The target is a CYTH domain-containing protein from the Bacteroidota/Chlorobiota group.

Target sequence: MAQNLELKVRVNSHESFKKILKAISAEYKGVLLQKDTYYNYKKGLLKLRSVNGGFEFIKYLRDESADKRWSNYELIKITSQNAEEFLNDVFTVEAVVEKSRELYLYKNTRIHLDTVKSLGNFIELETVVDEKGQSDAEERYWEIFDLLNLSAYDEIKSSYRNLILKK

Starting nanobody (numbered sequentially, as is the target): QVQLVETGGGSVQAGDSLTLSCAASERINSNFTMGWYRQVPGKEREPVAALIVKIDFTNYADSVEGRFTISRDNAKNTMYLRMSSLKPEDTAVYYCAANKRISPGERKKYWGQGTQVTVSS

Here is the predicted structure of the unmutated complex.
Amino acid sequence: MAQNLELKVRVNSHESFKKILKAISAEYKGVLLQKDTYYNYKKGLLKLRSVNGGFEFIKYLRDESADKRWSNYELIKITSQNAEEFLNDVFTVEAVVEKSRELYLYKNTRIHLDTVKSLGNFIELETVVDEKGQSDAEERYWEIFDLLNLSAYDEIKSSYRNLILKK
Amino acid sequence: QVQLVETGGGSVQAGDSLTLSCAASERINSNFTMGWYRQVPGKEREPVAALIVKIDFTNYADSVEGRFTISRDNAKNTMYLRMSSLKPEDTAVYYCAANKRISPGERKKYWGQGTQVTVSS
Repeated sequence: MAQNLELKVRVNSHESFKKILKAISAEYKGVLLQKDTYYNYKKGLLKLRSVNGGFEFIKYLRDESADKRWSNYELIKITSQNAEEFLNDVFTVEAVVEKSRELYLYKNTRIHLDTVKSLGNFIELETVVDEKGQSDAEERYWEIFDLLNLSAYDEIKSSYRNLILKK
Repeated sequence: QVQLVETGGGSVQAGDSLTLSCAASERINSNFTMGWYRQVPGKEREPVAALIVKIDFTNYADSVEGRFTISRDNAKNTMYLRMSSLKPEDTAVYYCAANKRISPGERKKYWGQGTQVTVSS
């Protein structure tokens, strides 16, 4: 099972971070426009993800021990254009998370510059632990953490879904 | 361990310039990210400018871009914030900060005591 080192921080703007990413020659990977519709589901999380004209219907089993990144999930791809209308009619919509995500890559760490409707601007880091092991991943994670000066910001432990629900 | 002492604050008129200094008690090397923050009463402290020593890179908050310049003098272990075209909304307590890498998973953040900048219309 793959493990990731992850971080989310709230920021005021992405522009200063884009300048840093350019200065360190981070690889720009593009913009993803994502809409996640979360449905009422008693066994865990159930969501429909809309990305670039496609849909993914995703089920996560709830981890009772923690607010956990490693829970198992199952995914069905949906190509029908009416997926959102159909599922919103069948299920009760609990939350909607709409975001614009600019993706950069630096030494195999994913840097997400997120603008989330109603929540504002965020930066997420995701460093995959690969065959080089945990210590290598930690070194790569902390390098980009320091380069972006992320110690200047408080970590957000909550998901965007939970932040929306608290509003 | 790291002591930071700000000087140079004061009262000025809108449009004036002012330079803040931050003297550090040890050599500022690639393990440091240095920065200036400010705080208006009743609001959270916000970043203003940063110097990422490892790559010798400076960045700024949008609200001060083009008006403020961060720099340093390595011989004096001193960081500066040159503030030009000051506006009343720049009125705040300004703090020098250092984030020092101790080990791969350990950082320590140090703050100065702050210096008041007041900009009158």

All structures and binding effects described here are computed, and would need to be confirmed by experiment.

The first mutant changes T to L at position 33 of the binder, in CDR1, where threonine rests against target N149. The mutation may render the binder less potent than the starting design. No reliable pose emerges, so any explanation is tentative, but a larger, purely hydrophobic side chain may suit this polar neighbor poorly. The starting sequence remains the working design.

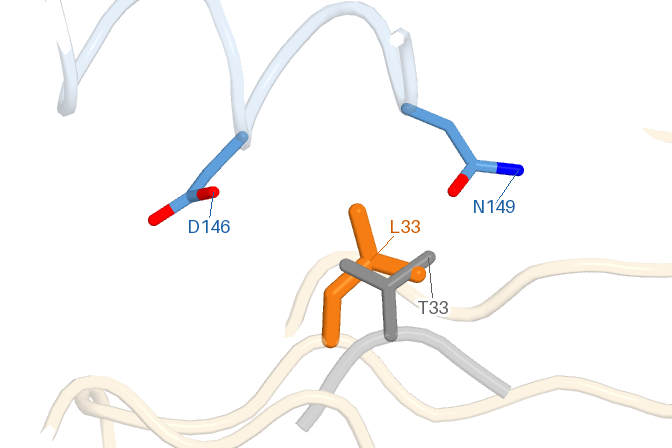
T to L at position 33 near target D146 and N149, with the old side chain gray, the new one orange and target residues blue. Here and below, any dashes link polar atoms that lie close in one sampled model; only those that persist from model to model count as bonds in the text.

Binder K109, in CDR3, only grazes target S151 and A152, and the next mutant changes it to D. The model suggests that this leaves affinity lower than before. The complex cannot be placed with confidence. Aspartate shortens the side chain and reverses its charge, and either could matter. K109 is retained.

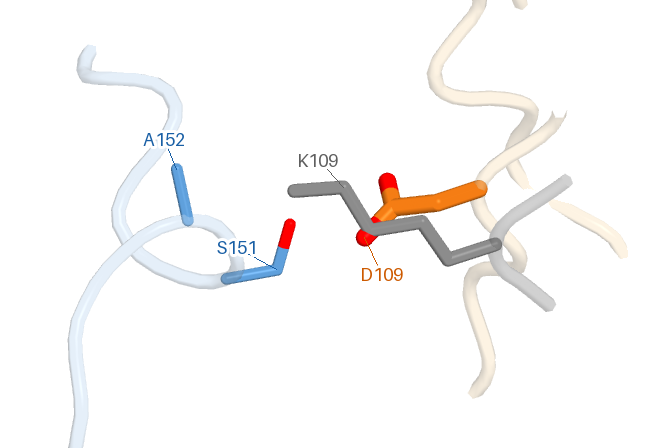
K to D at position 109, with target S151 and A152.

T to L at position 33 is then paired with N to Y at position 59, in CDR2. The threonine contacts target N149, and the asparagine lies against target S16 and I20. The predicted result is poorer binding, with no dependable pose. The leucine is unfavorable by itself, so this says little about the tyrosine. Neither is kept.

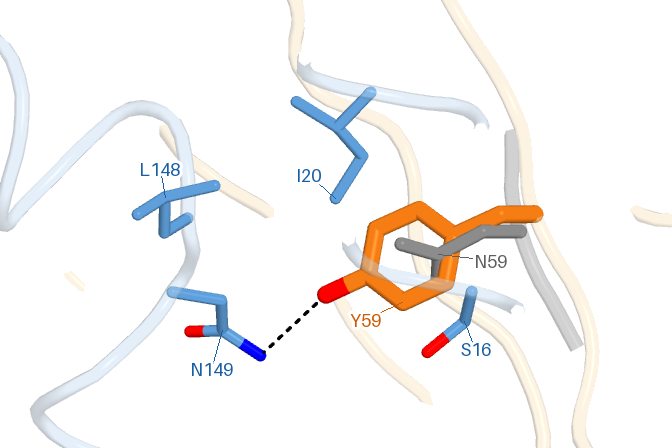
N to Y at position 59, with target S16, I20, L148 and N149.

K to P at position 109 replaces the lysine that skims target S151 and A152. The binder's hold is expected to be looser, and the binding mode is uncertain. Proline removes the long, charged side chain and restricts the backbone. Together with the aspartate result, this suggests that the lysine matters more than its light contact implies, and it stays.

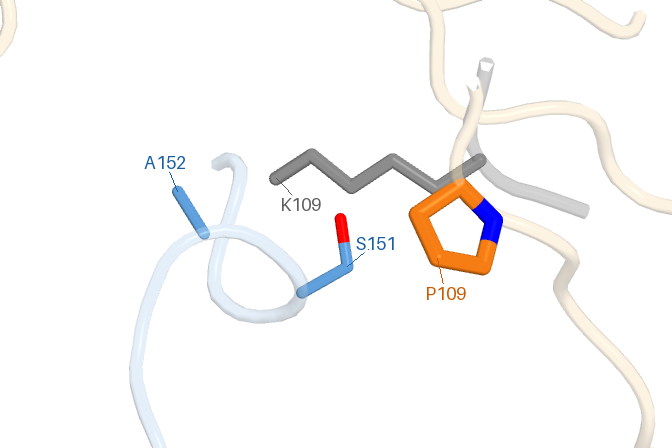
K to P at position 109, beside target S151 and A152.

G to N at position 105 alters a CDR3 residue that just brushes target W142. Computed affinity is much higher than that of the working design. The asparagine lies against target E138 and hydrogen-bonds to it, while binder K109 takes over from binder N99 in hydrogen-bonding to target S151. A side chain that reaches E138 probably gives the loop an anchor that glycine cannot. This mutant becomes the working design.

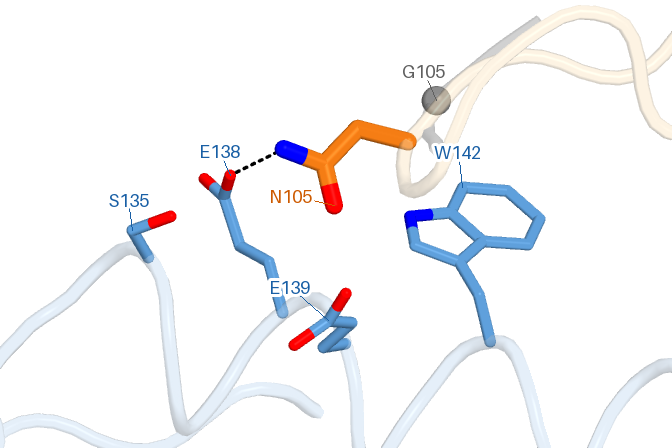
G to N at position 105, with target S135, E138, E139 and W142.

The next mutant combines T to Y at position 33, next to target N149, with N to S at position 105, the residue bonded to target E138. Put simply, the pair is predicted to make the binder stick far less tightly. The tyrosine still meets N149, but the serine touches target W142 instead of E138. Binder Y37, P47 and N59 lose contact with target A152, Y153 and I20, respectively. Crowding at 33 and lost reach at 105 are both plausible causes, and both mutations are dropped.

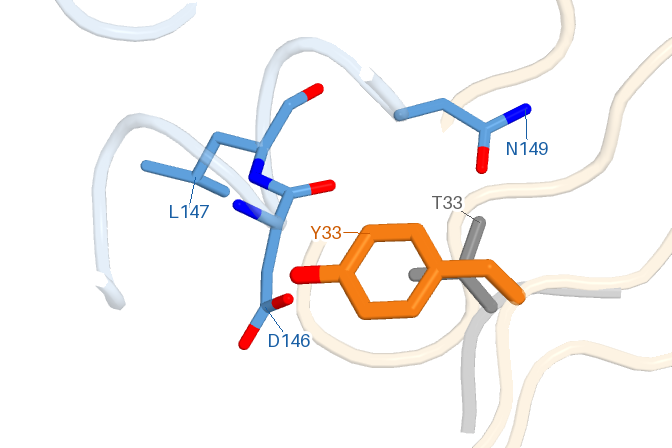
T to Y at position 33, with target D146, L147 and N149.

K to T at position 109 replaces a lysine that now hydrogen-bonds to target S151, including its backbone. This may make the binder less potent. Threonine has no persistent target contact, and binder N99 resumes its hydrogen bond to S151. Like aspartate and proline, threonine is probably too short to stand in for lysine, which is retained.

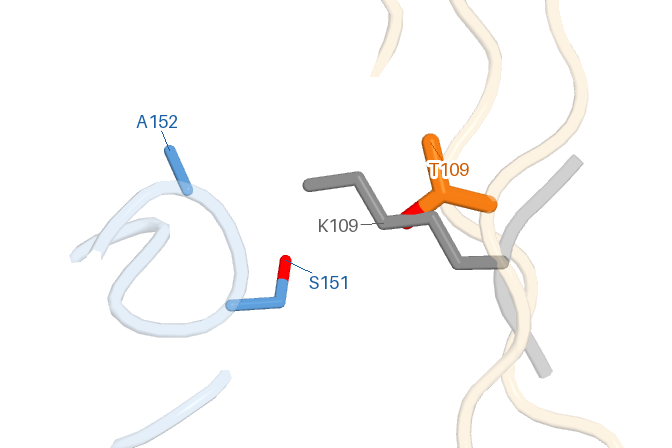
K to T at position 109, with target S151 and A152.

I to L at position 55 reshapes a CDR2 side chain that sits against target L147. The model suggests that affinity falls. Leucine keeps that contact and adds target I24, while binder N59 loses target I20. These contacts do not clearly explain the decline, although the different branching could shift the loop. I55 stays.

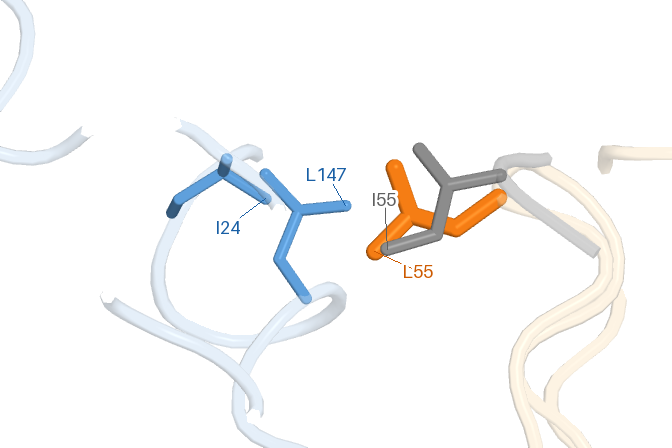
I to L at position 55, with target I24 and L147.

Binder N99, in CDR3, lies against target S151 and is next changed to Y. Predicted binding is essentially unaffected. The ring contacts target F145, D146 and S151, and the tyrosine hydrogen-bonds to D146, but binder N59 again loses target I20. The position appears to have room for a ring without profiting from it. The working design is unchanged.

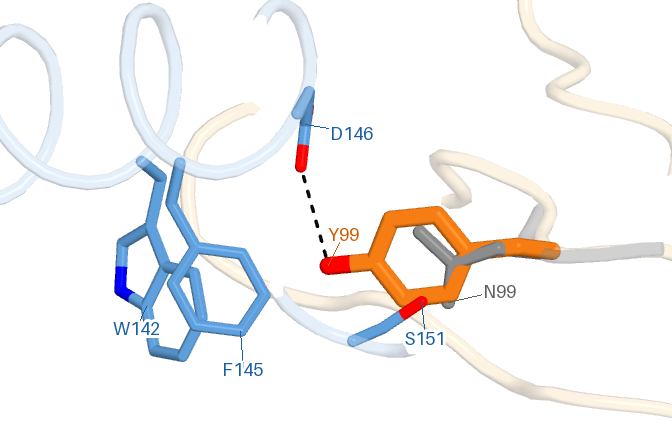
N to Y at position 99, with target W142, F145, D146 and S151.

F to V at position 57, in CDR2, is combined with N to L at position 105. The phenylalanine covers target K19, I20 and A23, and the asparagine bonds to target E138. The modelled hold on the target is tighter. Valine touches the same residues only lightly, while leucine lies along target E138 and E139. Binder I55 gains target I24 and binder T58 forms a backbone hydrogen bond to target K19, although binder E65 loses its salt bridge to K19 and binder N99 its contact with target S151. A smaller residue at 57 may let CDR2 settle closer, and leucine may suit the glutamates' nonpolar stems, but the two effects cannot be separated. Both mutations enter the working design.

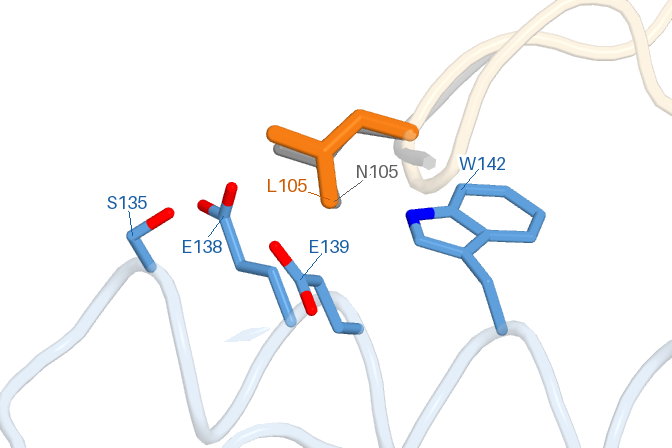
N to L at position 105, with target S135, E138, E139 and W142.

N to Y at position 59 is now tested alone, replacing an asparagine that contacts target S16. Predicted affinity is far lower than that of the working design. Tyrosine touches target S16, F17 and I20 and hydrogen-bonds to target Y153. However, binder T58 loses its backbone bond to target K19, and binder R107 no longer lies snugly against target D146. The ring may gain its own contacts by displacing others. It is not adopted.

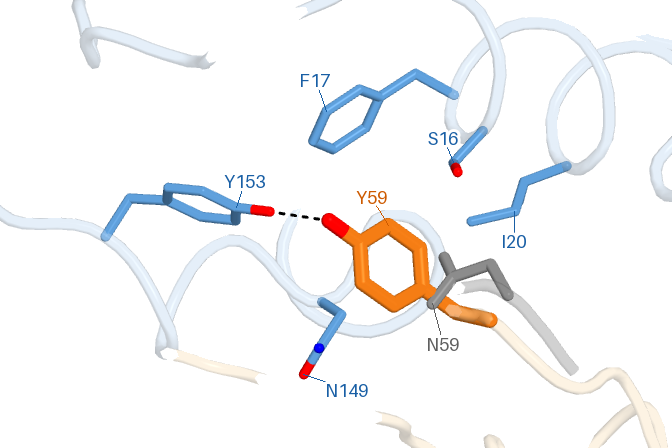
N to Y at position 59, with target S16, F17, I20, N149 and Y153.

N to I at position 59 replaces the same asparagine beside target S16. In short, the binder is expected to stick more tightly. Isoleucine contacts both S16 and target I20. Binder I52 also gains I20, binder V57 settles against target K19, and binder Y60 makes a backbone hydrogen bond to S16. A compact hydrophobic residue seems to fit this helix face without the disruption that tyrosine causes. The mutation joins the working design.

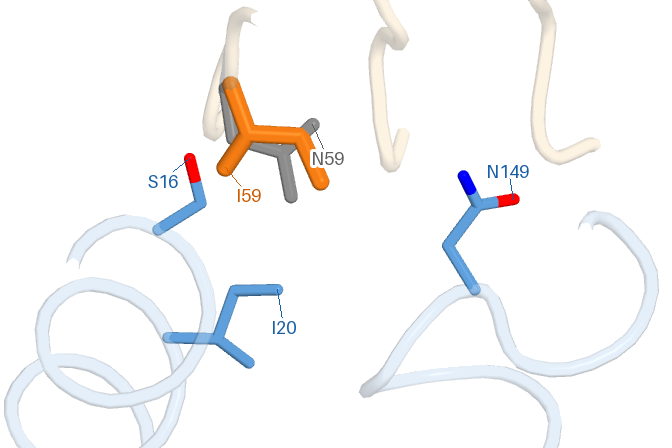
N to I at position 59, with target S16, I20 and N149.

The next mutant has V to W at position 57 and R to N at position 107, in CDR3. The valine contacts target K19, while the arginine lies against target W142 and forms a salt bridge with target D146. Together they may render the binder much less potent. Tryptophan meets target A23, and asparagine keeps only W142, leaving binder R101 to pair with D146. Binder I52 loses target I20 and L147, and binder I55 loses target I24. The large ring may pry CDR2 away, but losing the arginine could also be responsible. Neither mutation is kept.

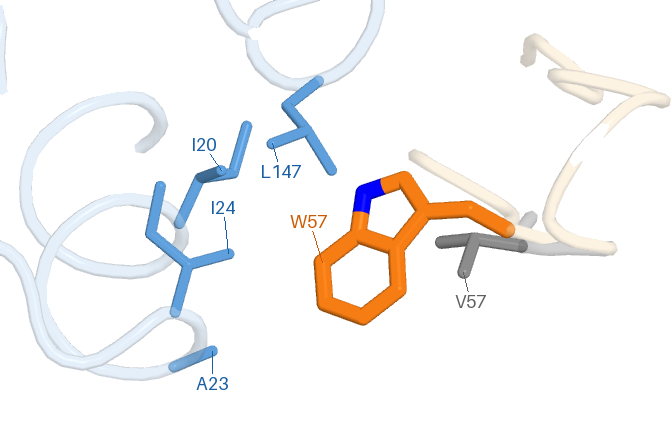
V to W at position 57, with the old binder laid onto the new pose and target I20, A23, I24 and L147 shown.

L to R at position 105 replaces the leucine lying along target E138 and E139. The model suggests that affinity stays about where it was. Arginine forms a salt bridge with E138 but gives up E139, and binder N99 gains a hydrogen bond to target D146. Since asparagine, leucine and arginine all engage E138, reach may matter more here than charge. L105 remains.

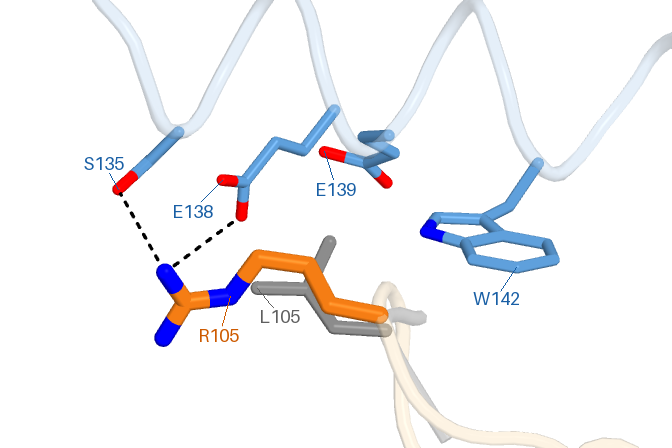
L to R at position 105, with target S135, E138, E139 and W142.

P to A at position 104 alters a CDR3 residue that touches target E139. The computed result is little change in binding. Alanine preserves the contact, suggesting that the proline ring is not essential. The working design keeps P104.

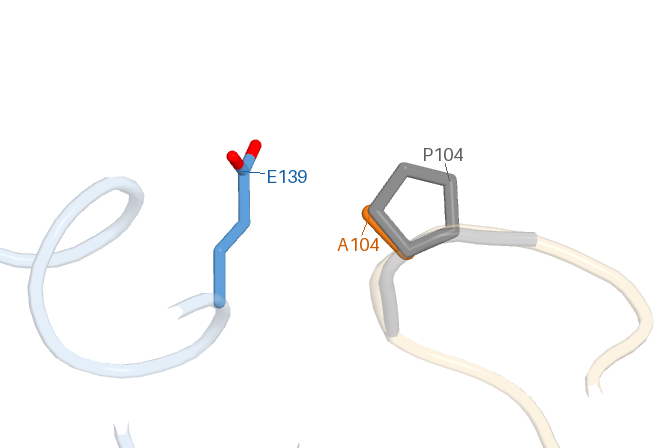
P to A at position 104, with target E139.

K to R at position 54, in CDR2, is paired with N to D at position 99. The lysine forms a salt bridge with target E143, and the asparagine contacts target S151. The predicted hold is far looser, and no trustworthy pose is obtained. Aspartate could be repelled by target D146, or the bulkier arginine could fit poorly, but neither is tested alone. Both are discarded.

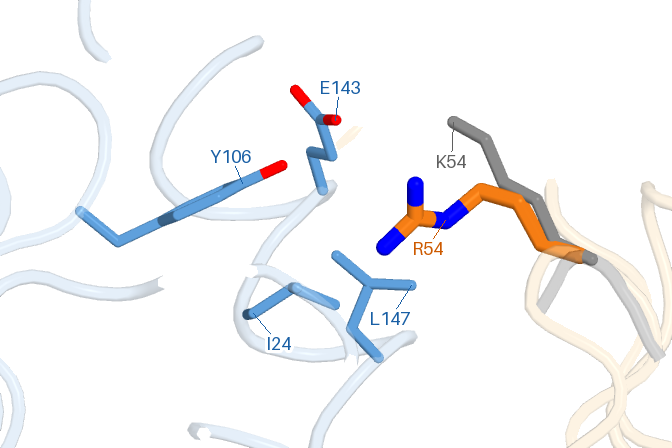
K to R at position 54, with the mutant laid onto the earlier design's pose and target I24, Y106, E143 and L147 shown.

I to Y at position 52 changes a CDR2 residue that contacts both I20 and L147 of the target. Computed affinity is much lower than that of the working design, and the model cannot settle on an arrangement. A large ring with a polar tip probably does not fit between these hydrophobic side chains. I52 is retained.

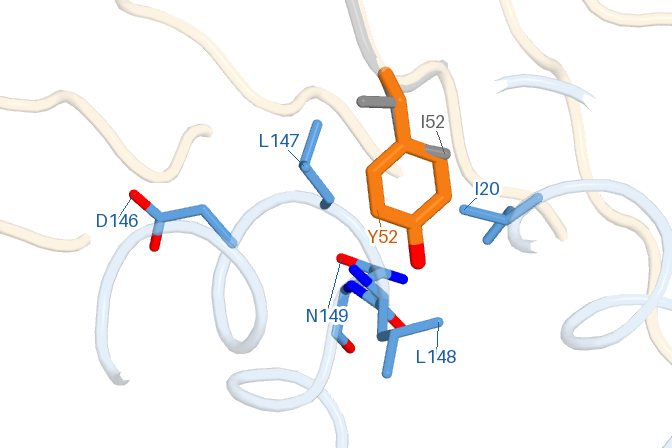
I to Y at position 52, with the mutant laid onto the earlier design's pose and target I20, D146, L147, L148 and N149 shown.

A to Y at position 50, in CDR2, is combined with N to K at position 99. The alanine makes marginal contact with target N149, and the asparagine touches target S151. Put simply, the binder is predicted to stick much less tightly. Tyrosine presses against N149, while lysine hydrogen-bonds to it and forms a salt bridge with target D146. Binder T33 loses N149 and binder Y37 loses target A152. The added bulk may crowd this target loop, although the effect cannot be assigned to either mutation. Neither is carried forward.

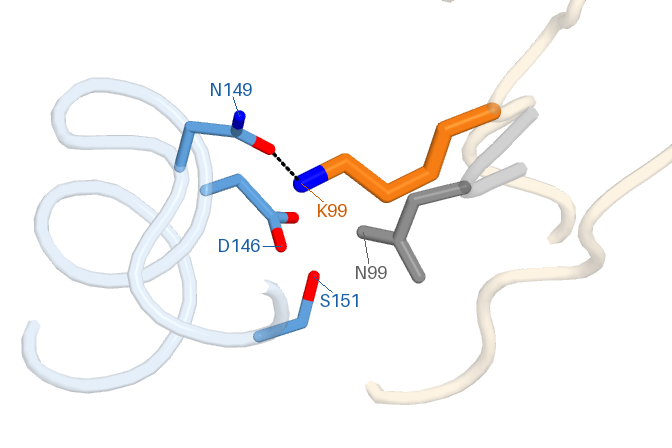
N to K at position 99, with target D146, N149 and S151.

The best design overall carries F to V at position 57, N to I at position 59 and G to L at position 105, the last by way of N. It is predicted to bind far better than the starting nanobody, with a confidently modelled interface.

Final sequence: QVQLVETGGGSVQAGDSLTLSCAASERINSNFTMGWYRQVPGKEREPVAALIVKIDVTIYADSVEGRFTISRDNAKNTMYLRMSSLKPEDTAVYYCAANKRISPLERKKYWGQGTQVTVSS

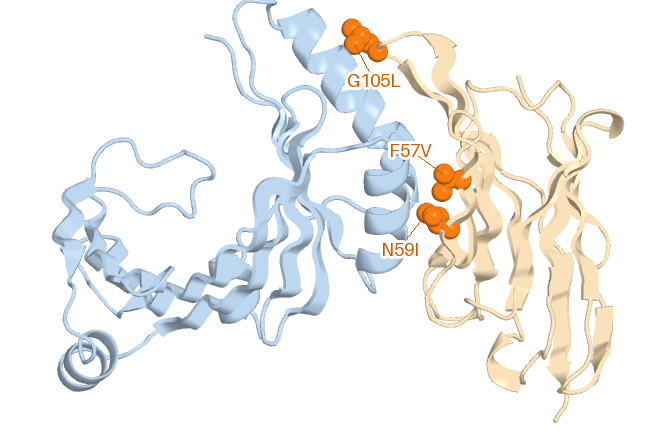
The whole final complex, with the target pale blue, the binder pale orange and side chains that differ from the start as orange spheres.

Against this target, the predictions favor compact aliphatic side chains in CDR2. Binder I52, I55, V57 and I59 cover the helical surface formed by target S16, K19, I20, I24 and L147, supported by backbone hydrogen bonds from binder T58 and Y60. Shape appears to matter, since even leucine at 55 is unfavorable.

Along the target's acidic helix, the predictions favor a side chain at binder position 105 that reaches target E138, whether polar, hydrophobic or basic. The best design also retains salt bridges from binder K54 to target E143 and from binder R107 to target D146, although neither is tested in isolation. Near target N149 to Y153, lysine is preferred at binder position 109 and threonine at 33, with framework Y37 and P47 adding contact. Binder positions 99 and 104 tolerate tyrosine and alanine, respectively, without predicted gain.

The predictions argue against tyrosine at 52 or 59, leucine at 33 and short side chains at 109. Large rings at 33, 50 and 57 are also suspect, though they are introduced only in double mutants. New contacts at one position are a poor guide when they come at the expense of the surrounding fit.